The target was a DivIVA domain-containing protein from Actinomycetes.

Target sequence: MSTGEDLATRKIPRSSTGYDRVEVDAFLARAAANLDGRGAMTSTEVRNTRFSTTSGLLGRGYQVQAVDALLDDLEQELRFRGR

Starting antibody Fv, numbered sequentially along each chain: VH: QVQLTESGPGLVAPSQSLSITCTVSGFSLSLLAVHWVRQPPGKGLEWLVVILISGSTAYNSALKSRLSISKDNSKSQVFLKMNSLQTDDTAMYYCARMGKVSYWGQGTTLTVSS VL: DIELTQSPATLSVTPGDSVSLSCRASQSVDDFLHWYQQKSHESPRLLIKYASSLVSGIPSRFSGSGSGTDFTLSINSVETEDFGMYFCQQGWTARSTFGGGTKLEIK

Folding the sequences together gives this model.
Amino acid sequence: MSTGEDLATRKIPRSSTGYDRVEVDAFLARAAANLDGRGAMTSTEVRNTRFSTTSGLLGRGYQVQAVDALLDDLEQELRFRGR
Amino acid sequence: QVQLTESGPGLVAPSQSLSITCTVSGFSLSLLAVHWVRQPPGKGLEWLVVILISGSTAYNSALKSRLSISKDNSKSQVFLKMNSLQTDDTAMYYCARMGKVSYWGQGTTLTVSS
Amino acid sequence: DIELTQSPATLSVTPGDSVSLSCRASQSVDDFLHWYQQKSHESPRLLIKYASSLVSGIPSRFSGSGSGTDFTLSINSVETEDFGMYFCQQGWTARSTFGGGTKLEIK
């Protein structure tokens, strides 16, 4: 399974206050496409990515720590590839 | 929560090989870069190796000839092998995730002794 | 591999003193420099990420500064729980490295 497919199918823990899931899901879909060679995402772009946090009324977001870890490791992968 | 747990043999004779396993829970291993770090008694931290999310690896240059790392994403396990052990390889061995978010295992002690 | 040189090797201080710890890299690591604390018989604990970003849950008396090759960890008004080892670590290259450490001990 390619890294892009792994990223797209990943389950991310939820939290009562966390990153907006719509924003994170859209970003991860773009990241998956780029790891499969369909885009030009760079490590700098990943590092500069920011997400809104949820309010409690919109339901739970993605756990901030889990998303930050994923972004960090995606950034390192892209730097390793020279991007 | 993400948890990393090392398991290893504890005591090994000189010239033998070390095999230690890091088990990752609470997070998909396929999407983590995992590092191994060791610490001899009373000394500092020595970075050994990383396995990236793609499976690509980078090794401490001084130890590269004796180290190998691999993983099995379906088992959530990372494997470290070190050959030709000597007494100065005695250390605490940690698996860790490093960067913006840091998780360290409790470590596993390796003693290399006759 | 990128060498990280920490100085001083040991700092002996009284609680309430303020201190600065230095980490110098043999080549630029941009801001990919992180600071860890390690107390006796414990795993390292991340204090500062990316040179200056305080980790959630770490007391505000800790701060970090620098970029490129010269980095500083500062502790304003050292408390008794702060004694232990401090390590810098670079994550700029996949082949990461640690500094040799600074021991913070009670005078």

All structures were models, and every effect on binding was predicted from them rather than measured.

The first design changed VH Phe27 to Tyr and VH Leu52 to Val. Phe27 had rested against target Ala66, and Leu52 against target Gln76 and Phe80. Together the mutations were predicted to render the binder less potent, so the starting design remained the baseline. Tyr27 shifted to target Arg10, Ala69 and Leu70, hydrogen bonding to the Leu70 backbone, while Val52 retained only Phe80. Reduced coverage of the target helix by valine may have contributed.

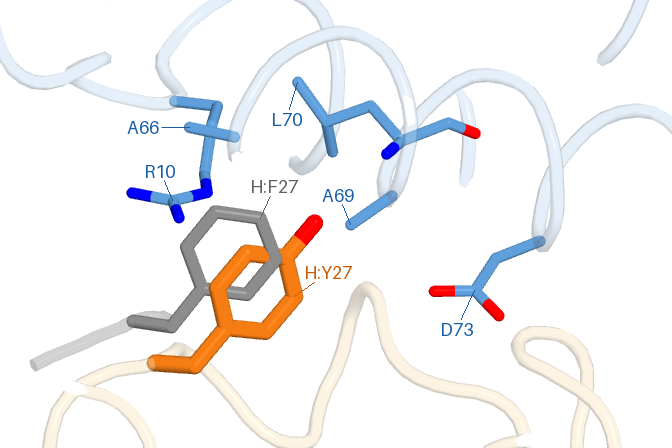
VH Phe27 to Tyr near target Arg10, Ala66, Ala69 and Leu70, with the old side chain gray, the new one orange and target residues blue. Here and below, any dashes link polar atoms that lie close in one sampled model; the description keeps to bonds found in a majority of the models.

VH Lys100, which lay against target Asp72 and bonded to it through its backbone, was next mutated to Ser. Carrying this mutation, the binder was predicted to bind better, and it became the baseline. Serine kept the backbone bond and added a side-chain hydrogen bond, and the VH Val101 backbone also engaged Asp72, although VL Tyr50 let go of it. A short hydroxyl side chain probably suited this carboxylate better than a long lysine that had formed no salt bridge.

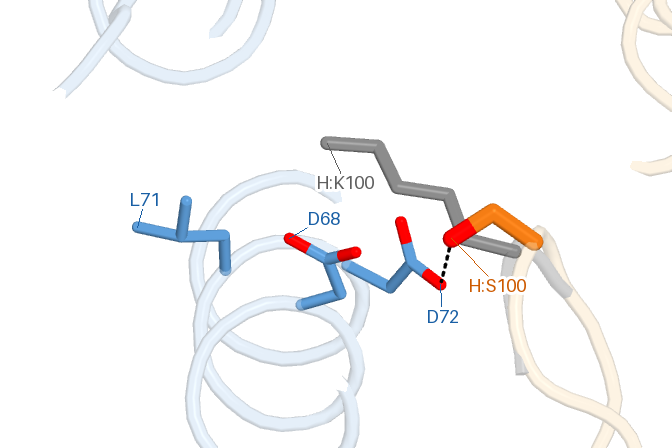
VH Lys100 to Ser beside target Asp68, Leu71 and Asp72.

The next design combined VH Ile53 to Leu with VL Ala94 to Gln. Ile53 had contacted target Thr3, Asp73 and Glu77, and Ala94 target Phe80. With both introduced, predicted affinity was conserved, and the baseline stood. Leu53 lost Thr3 but bonded to Glu77 through its backbone, while Gln94 added a hydrogen bond to the Phe80 backbone. Gains and losses may have cancelled.

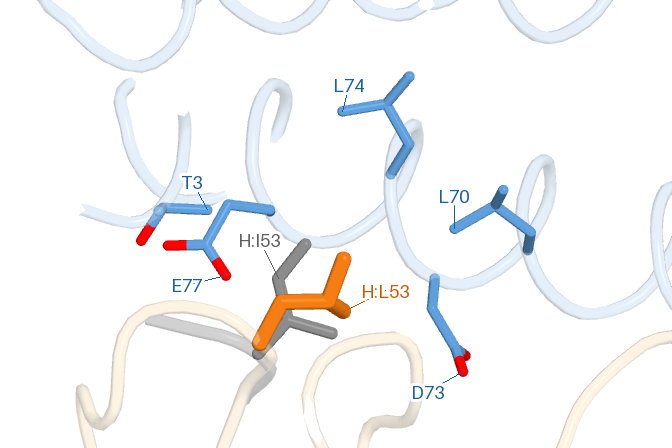
VH Ile53 to Leu among target Thr3, Asp73, Leu74 and Glu77.

VH Tyr103 to Pro was paired with VL Thr93 to Ile. The tyrosine had leaned on target Gln65, whereas the threonine had no stable contact. The pair lowered predicted potency and was discarded. Pro103 made no lasting contact, Ile93 only grazed target Arg79, and VH Arg97 lost its salt bridge to target Asp72. Proline may have distorted CDR-H3, which carries that arginine.

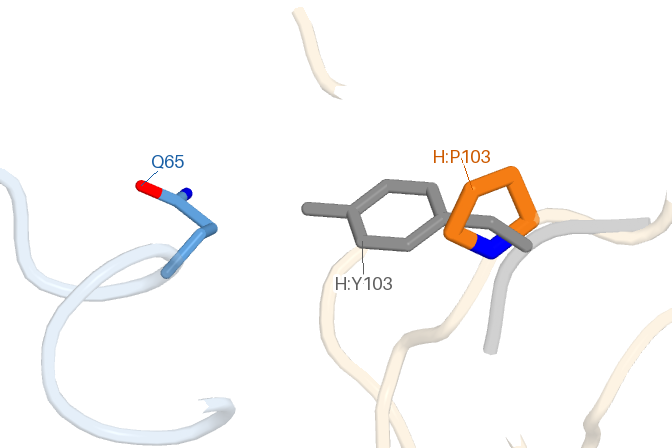
VH Tyr103 to Pro near target Gln65.

VH Tyr103, still against target Gln65, was then changed to Phe alone. This binder was expected to bind like the baseline, which was retained. Phenylalanine scarcely reached Gln65, suggesting that neither the hydroxyl nor close contact there mattered much.

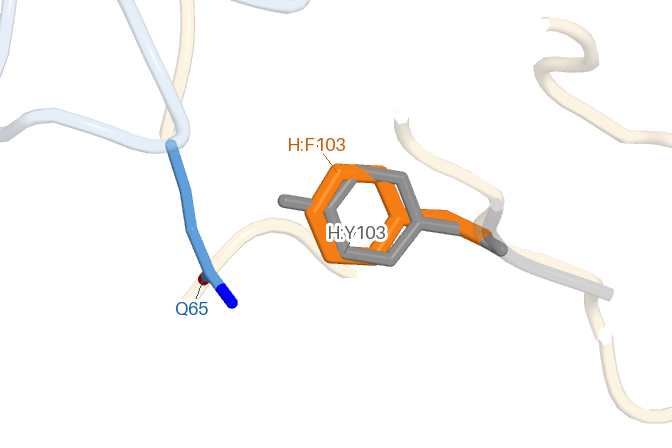
VH Tyr103 to Phe near target Gln65.

Another design changed VH Ser54 to Arg and VL Phe32 to Ile. Ser54 had hydrogen bonded to target Glu77 through backbone and side chain, and Phe32 had covered target Glu75 and Arg79. Predicted affinity was severely compromised, and neither mutation was kept. No reliable pose emerged, so new contacts could not be assigned. Arginine may have been too bulky for the serine's site, or isoleucine a poor substitute for the ring.

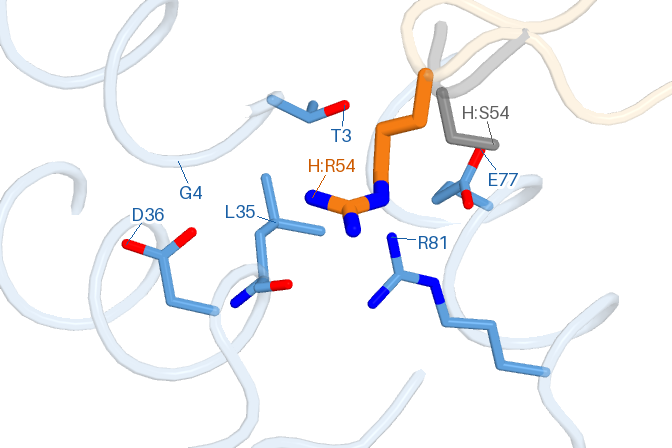
VH Ser54 to Arg, superimposed on the baseline pose, near target Thr3, Leu35, Asp36, Glu77 and Arg81.

VH Leu32 to Ile was tested with VL Trp92 to Glu. Leu32 had only brushed target Asp73, while Trp92 lay against target Arg79 and bonded to it through its backbone. The mutations rendered the binder less potent in the prediction and were dropped. Ile32 remained marginal, and Glu92 hardly met Arg79 despite its complementary charge. The arginine may have been better served by a broad aromatic surface.

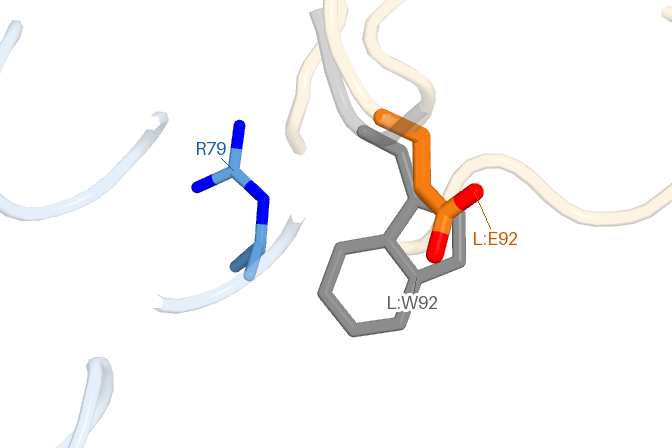
VL Trp92 to Glu beside target Arg79.

The following design changed VH Thr57, at the fringe of target Phe80, to Phe, and VL Phe32, against target Glu75 and Arg79, to Tyr. Carrying both, the binder was predicted to bind better and replaced the baseline. Phe57 stayed peripheral, whereas Tyr32 preserved the ring's contacts and hydrogen bonded to Glu75. That bond was a plausible source of the gain, though neither mutation was tested alone.

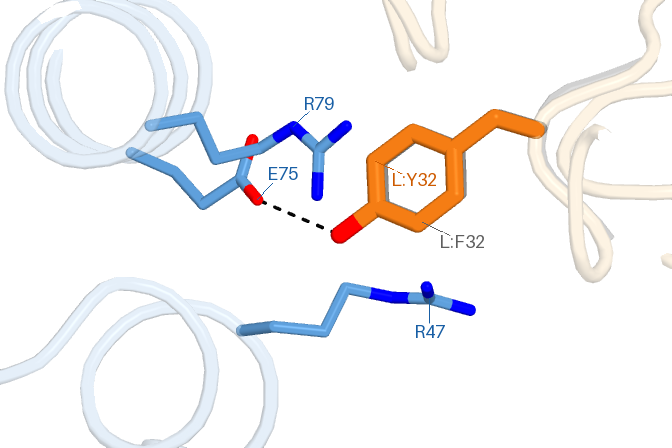
VL Phe32 to Tyr with target Arg47, Glu75 and Arg79.

VH Ser30 and VH Leu32 were then both mutated to Ala. The former had contacted target Asp6, and the latter had skimmed target Asp73. Predicted affinity improved, and both alanines entered the baseline. Each made much the same contact as its predecessor, while VH Phe27 withdrew from target Ala66 and Leu70. The contacts did not explain the improvement.

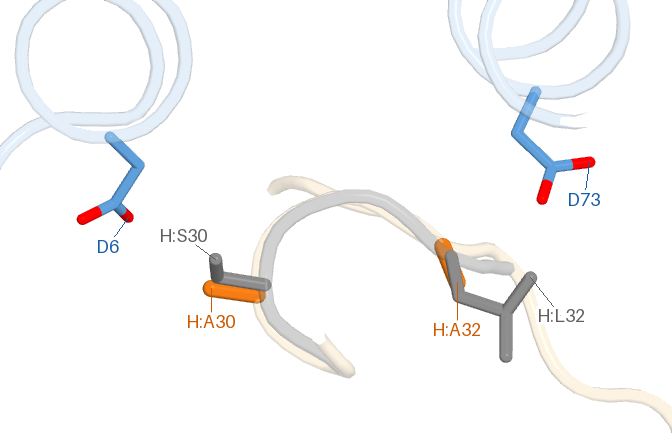
VH Ser30 to Ala and VH Leu32 to Ala with target Asp6 and Asp73.

VH His35 to Met accompanied VL Tyr50 to Pro. His35 had lightly touched target Gln76, and Tyr50 had packed against target Arg47. The pair was predicted to render the binder far less potent and was set aside. Met35 had no persistent contact, Pro50 nearly lost Arg47, and the hydrogen bonds from VH Arg97 to target Ala69 and from VH Val101 to target Asp72 disappeared. Both mutations lay near the junction of VH and VL and may have unsettled the adjoining CDR-H3.

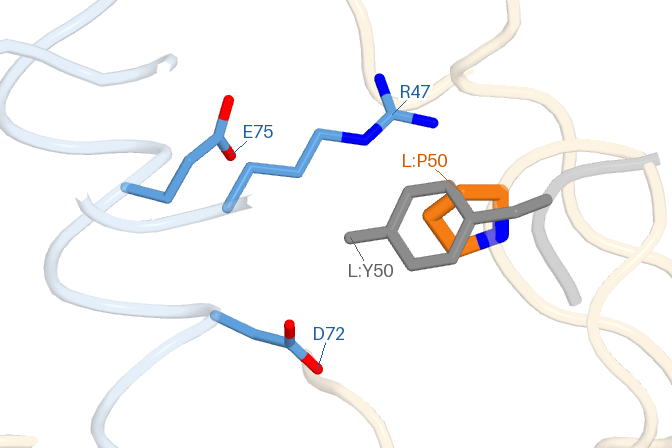
VL Tyr50 to Pro near target Arg47, Asp72 and Glu75.

The next mutations were VH Ser28 to Arg and VH Ile53 to Val. Ser28 had grazed target Arg10, and Ile53 had contacted target Thr3 and Asp73. The resulting binder was expected to bind like the baseline and was not adopted. Arg28 formed a salt bridge with target Asp6 and hydrogen bonds to Asp6 and Thr9, while Val53 lost Thr3. Polar bonds at this edge may have done little more than replace bonds to water, or may have been offset by the lost packing.

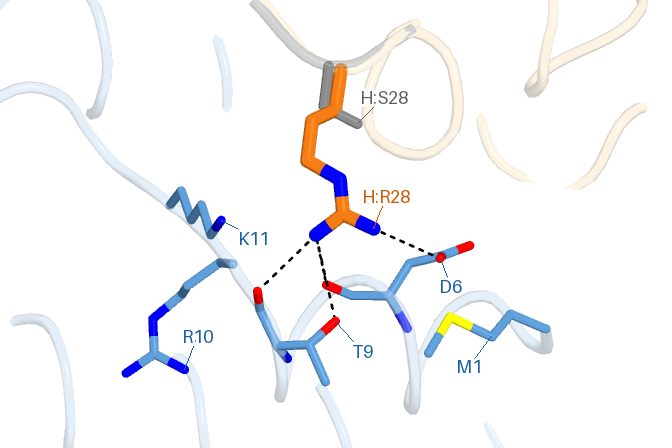
VH Ser28 to Arg near target Asp6, Thr9 and Arg10.

VH Leu31 to Tyr was combined with VL Tyr32 to Met. Leu31 had nestled against target Asp6, Leu7 and Arg10, and Tyr32 had bonded to target Glu75. Predicted affinity was conserved, leaving the baseline in place. Tyr31 additionally reached target Leu70 and the Asp6 backbone. Met32 made only glancing contacts, but VL Tyr50 took over the bond to Glu75, which may have compensated.

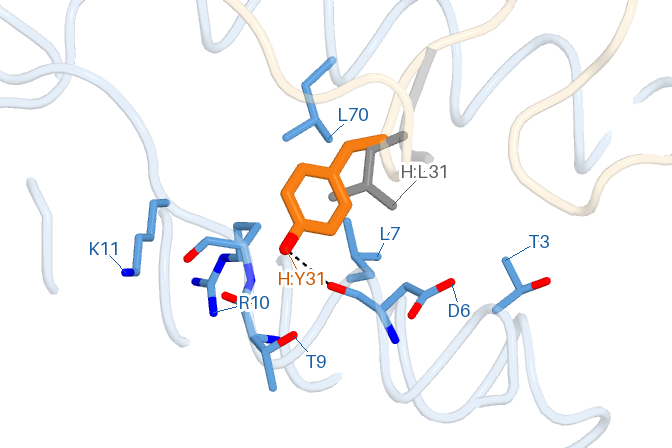
VH Leu31 to Tyr among target Asp6, Leu7, Arg10 and Leu70.

A further design changed VH Ala33 to His and VH Arg97 to Glu. Ala33 had sat against target Asp73, bonding through its backbone, while Arg97 had formed a salt bridge with Asp73 and a hydrogen bond to the target Ala69 backbone. Predicted potency fell sharply, and the design was rejected. His33 spread onto target Gln76, Glu77 and Phe80, but Glu97 placed a negative charge beside Asp73. Repulsion in place of a salt bridge probably outweighed the added contacts.

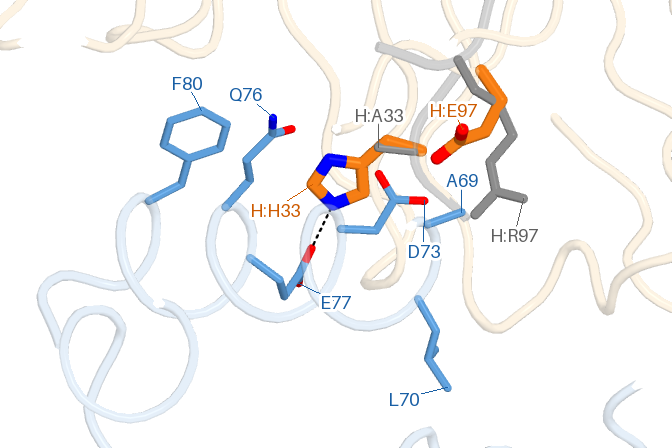
VH Ala33 to His and VH Arg97 to Glu with target Ala69, Asp73, Gln76, Glu77 and Phe80.

VH Leu31, against target Asp6, Leu7 and Arg10, was then mutated to Phe alone. Carrying it, the binder was predicted to bind like the baseline, so leucine stayed. The ring met the same residues, suggesting room for various large, mainly nonpolar side chains.

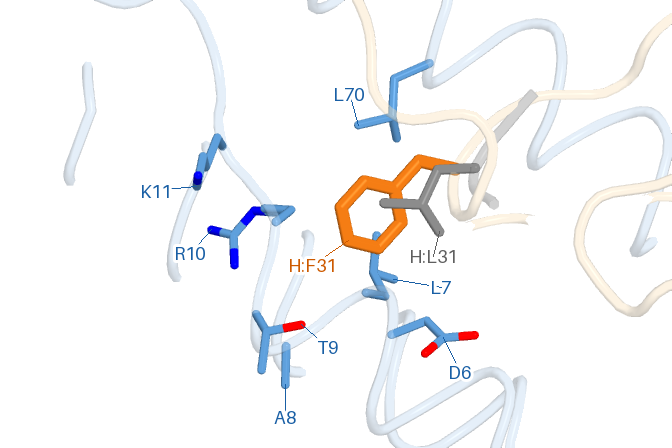
VH Leu31 to Phe beside target Asp6, Leu7, Arg10 and Leu70.

VH Arg97 to Trp was paired with VH Tyr103 to Glu. Arg97 had held target Ala69 and Asp73, whereas Tyr103 by then only skirted target Gln65 and Ala69. Computed affinity was heavily compromised, and the baseline was kept. Trp97 still touched Ala69 and hydrogen bonded to Asp73 but could not form a salt bridge, Glu103 made no regular contact, and VH Val101 lost its bond to target Asp72. As with Glu97, loss of the positive charge was a likely cause, although Glu103 may also have been unwelcome near this acidic helix.

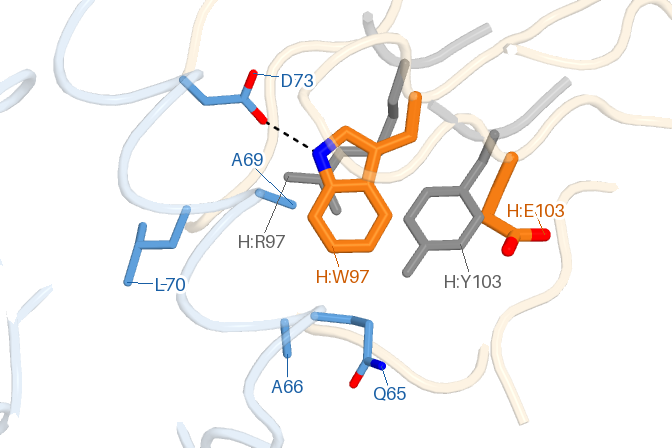
VH Arg97 to Trp and VH Tyr103 to Glu with target Gln65, Ala69 and Asp73.

VH Met98, in faint contact with target Asp72 and Asp73, was mutated to Tyr. This rendered the binder neither more nor less potent in the prediction and was not retained. Tyr98 remained marginal. VL Tyr32 gained hydrogen bonds to target Arg47 and Arg79, while those from VH Arg97 to target Ala69 and VL Trp92 to Arg79 lapsed, an apparently even exchange.

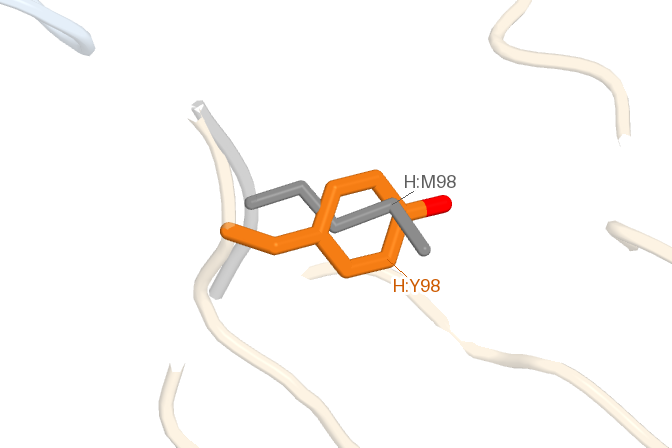
VH Met98 to Tyr, with no target residue near enough to be drawn.

VH Ala30, against target Asp6, and VH Ala33, against target Asp73, were both changed to Ser. Predicted affinity was conserved, and the alanines remained. Ser30 drifted from Asp6, while Ser33 reproduced alanine's packing and backbone bond. Both sites seemed to accept either small residue, hinting that the earlier gain had owed more to VH Leu32 to Ala.

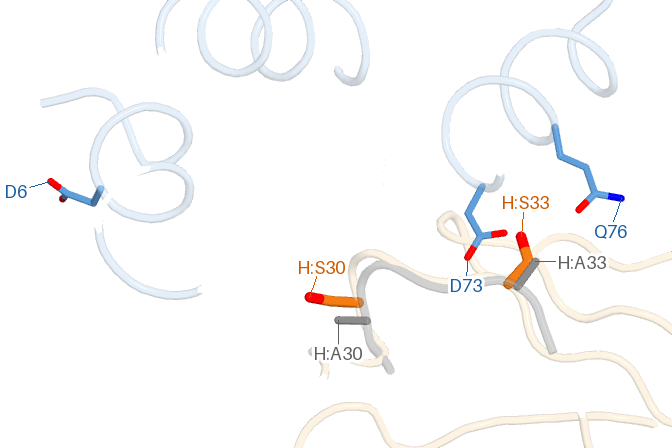
VH Ala30 to Ser and VH Ala33 to Ser with target Asp6, Asp73 and Gln76.

The best design thus carried VH Ser30 to Ala, Leu32 to Ala, Thr57 to Phe and Lys100 to Ser, together with VL Phe32 to Tyr. It had a confidently modelled interface and was predicted to bind far better than the starting design.

Final sequence: VH: QVQLTESGPGLVAPSQSLSITCTVSGFSLALAAVHWVRQPPGKGLEWLVVILISGSFAYNSALKSRLSISKDNSKSQVFLKMNSLQTDDTAMYYCARMGSVSYWGQGTTLTVSS VL: DIELTQSPATLSVTPGDSVSLSCRASQSVDDYLHWYQQKSHESPRLLIKYASSLVSGIPSRFSGSGSGTDFTLSINSVETEDFGMYFCQQGWTARSTFGGGTKLEIK

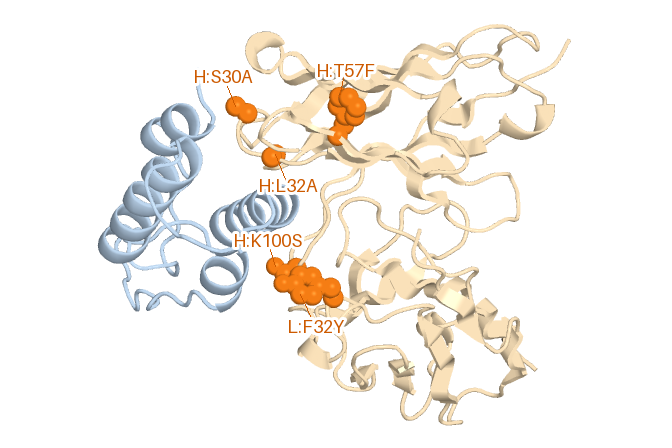
The final complex, with the target pale blue, the binder pale orange and side chains that differ from the start shown as orange spheres.

Overall, the predictions favored a binder that met the target's acidic helix with well-placed hydrogen bond donors and a positive charge. VH Arg97 and the backbone of a small VH residue 33 held target Asp73, VH Ser100 and the Val101 backbone held Asp72, and VH Ser54 held Glu77. On the VL side, aromatic residues were favored, with Tyr32 at target Glu75, Tyr50 at Arg47 and Trp92 at Arg79, although Met32 was tolerated in one pairing. VL Asp31 also paired with target Arg47 but was never varied. Nonpolar packing came from VH Leu52 at target Phe80 and from VH positions 31 and 53, which accepted related side chains, and the best design had alanine at VH position 32.

Extra polar contacts at the rim brought no evident predicted gain. The predictions argued most strongly against designs that replaced VH Arg97, put proline at VL position 50, or combined VH Arg54 with VL Ile32, and less strongly against those with VH Pro103, VL Glu92, or VH Tyr27 with Val52. All of these came from paired mutations, so the share of each residue remained uncertain.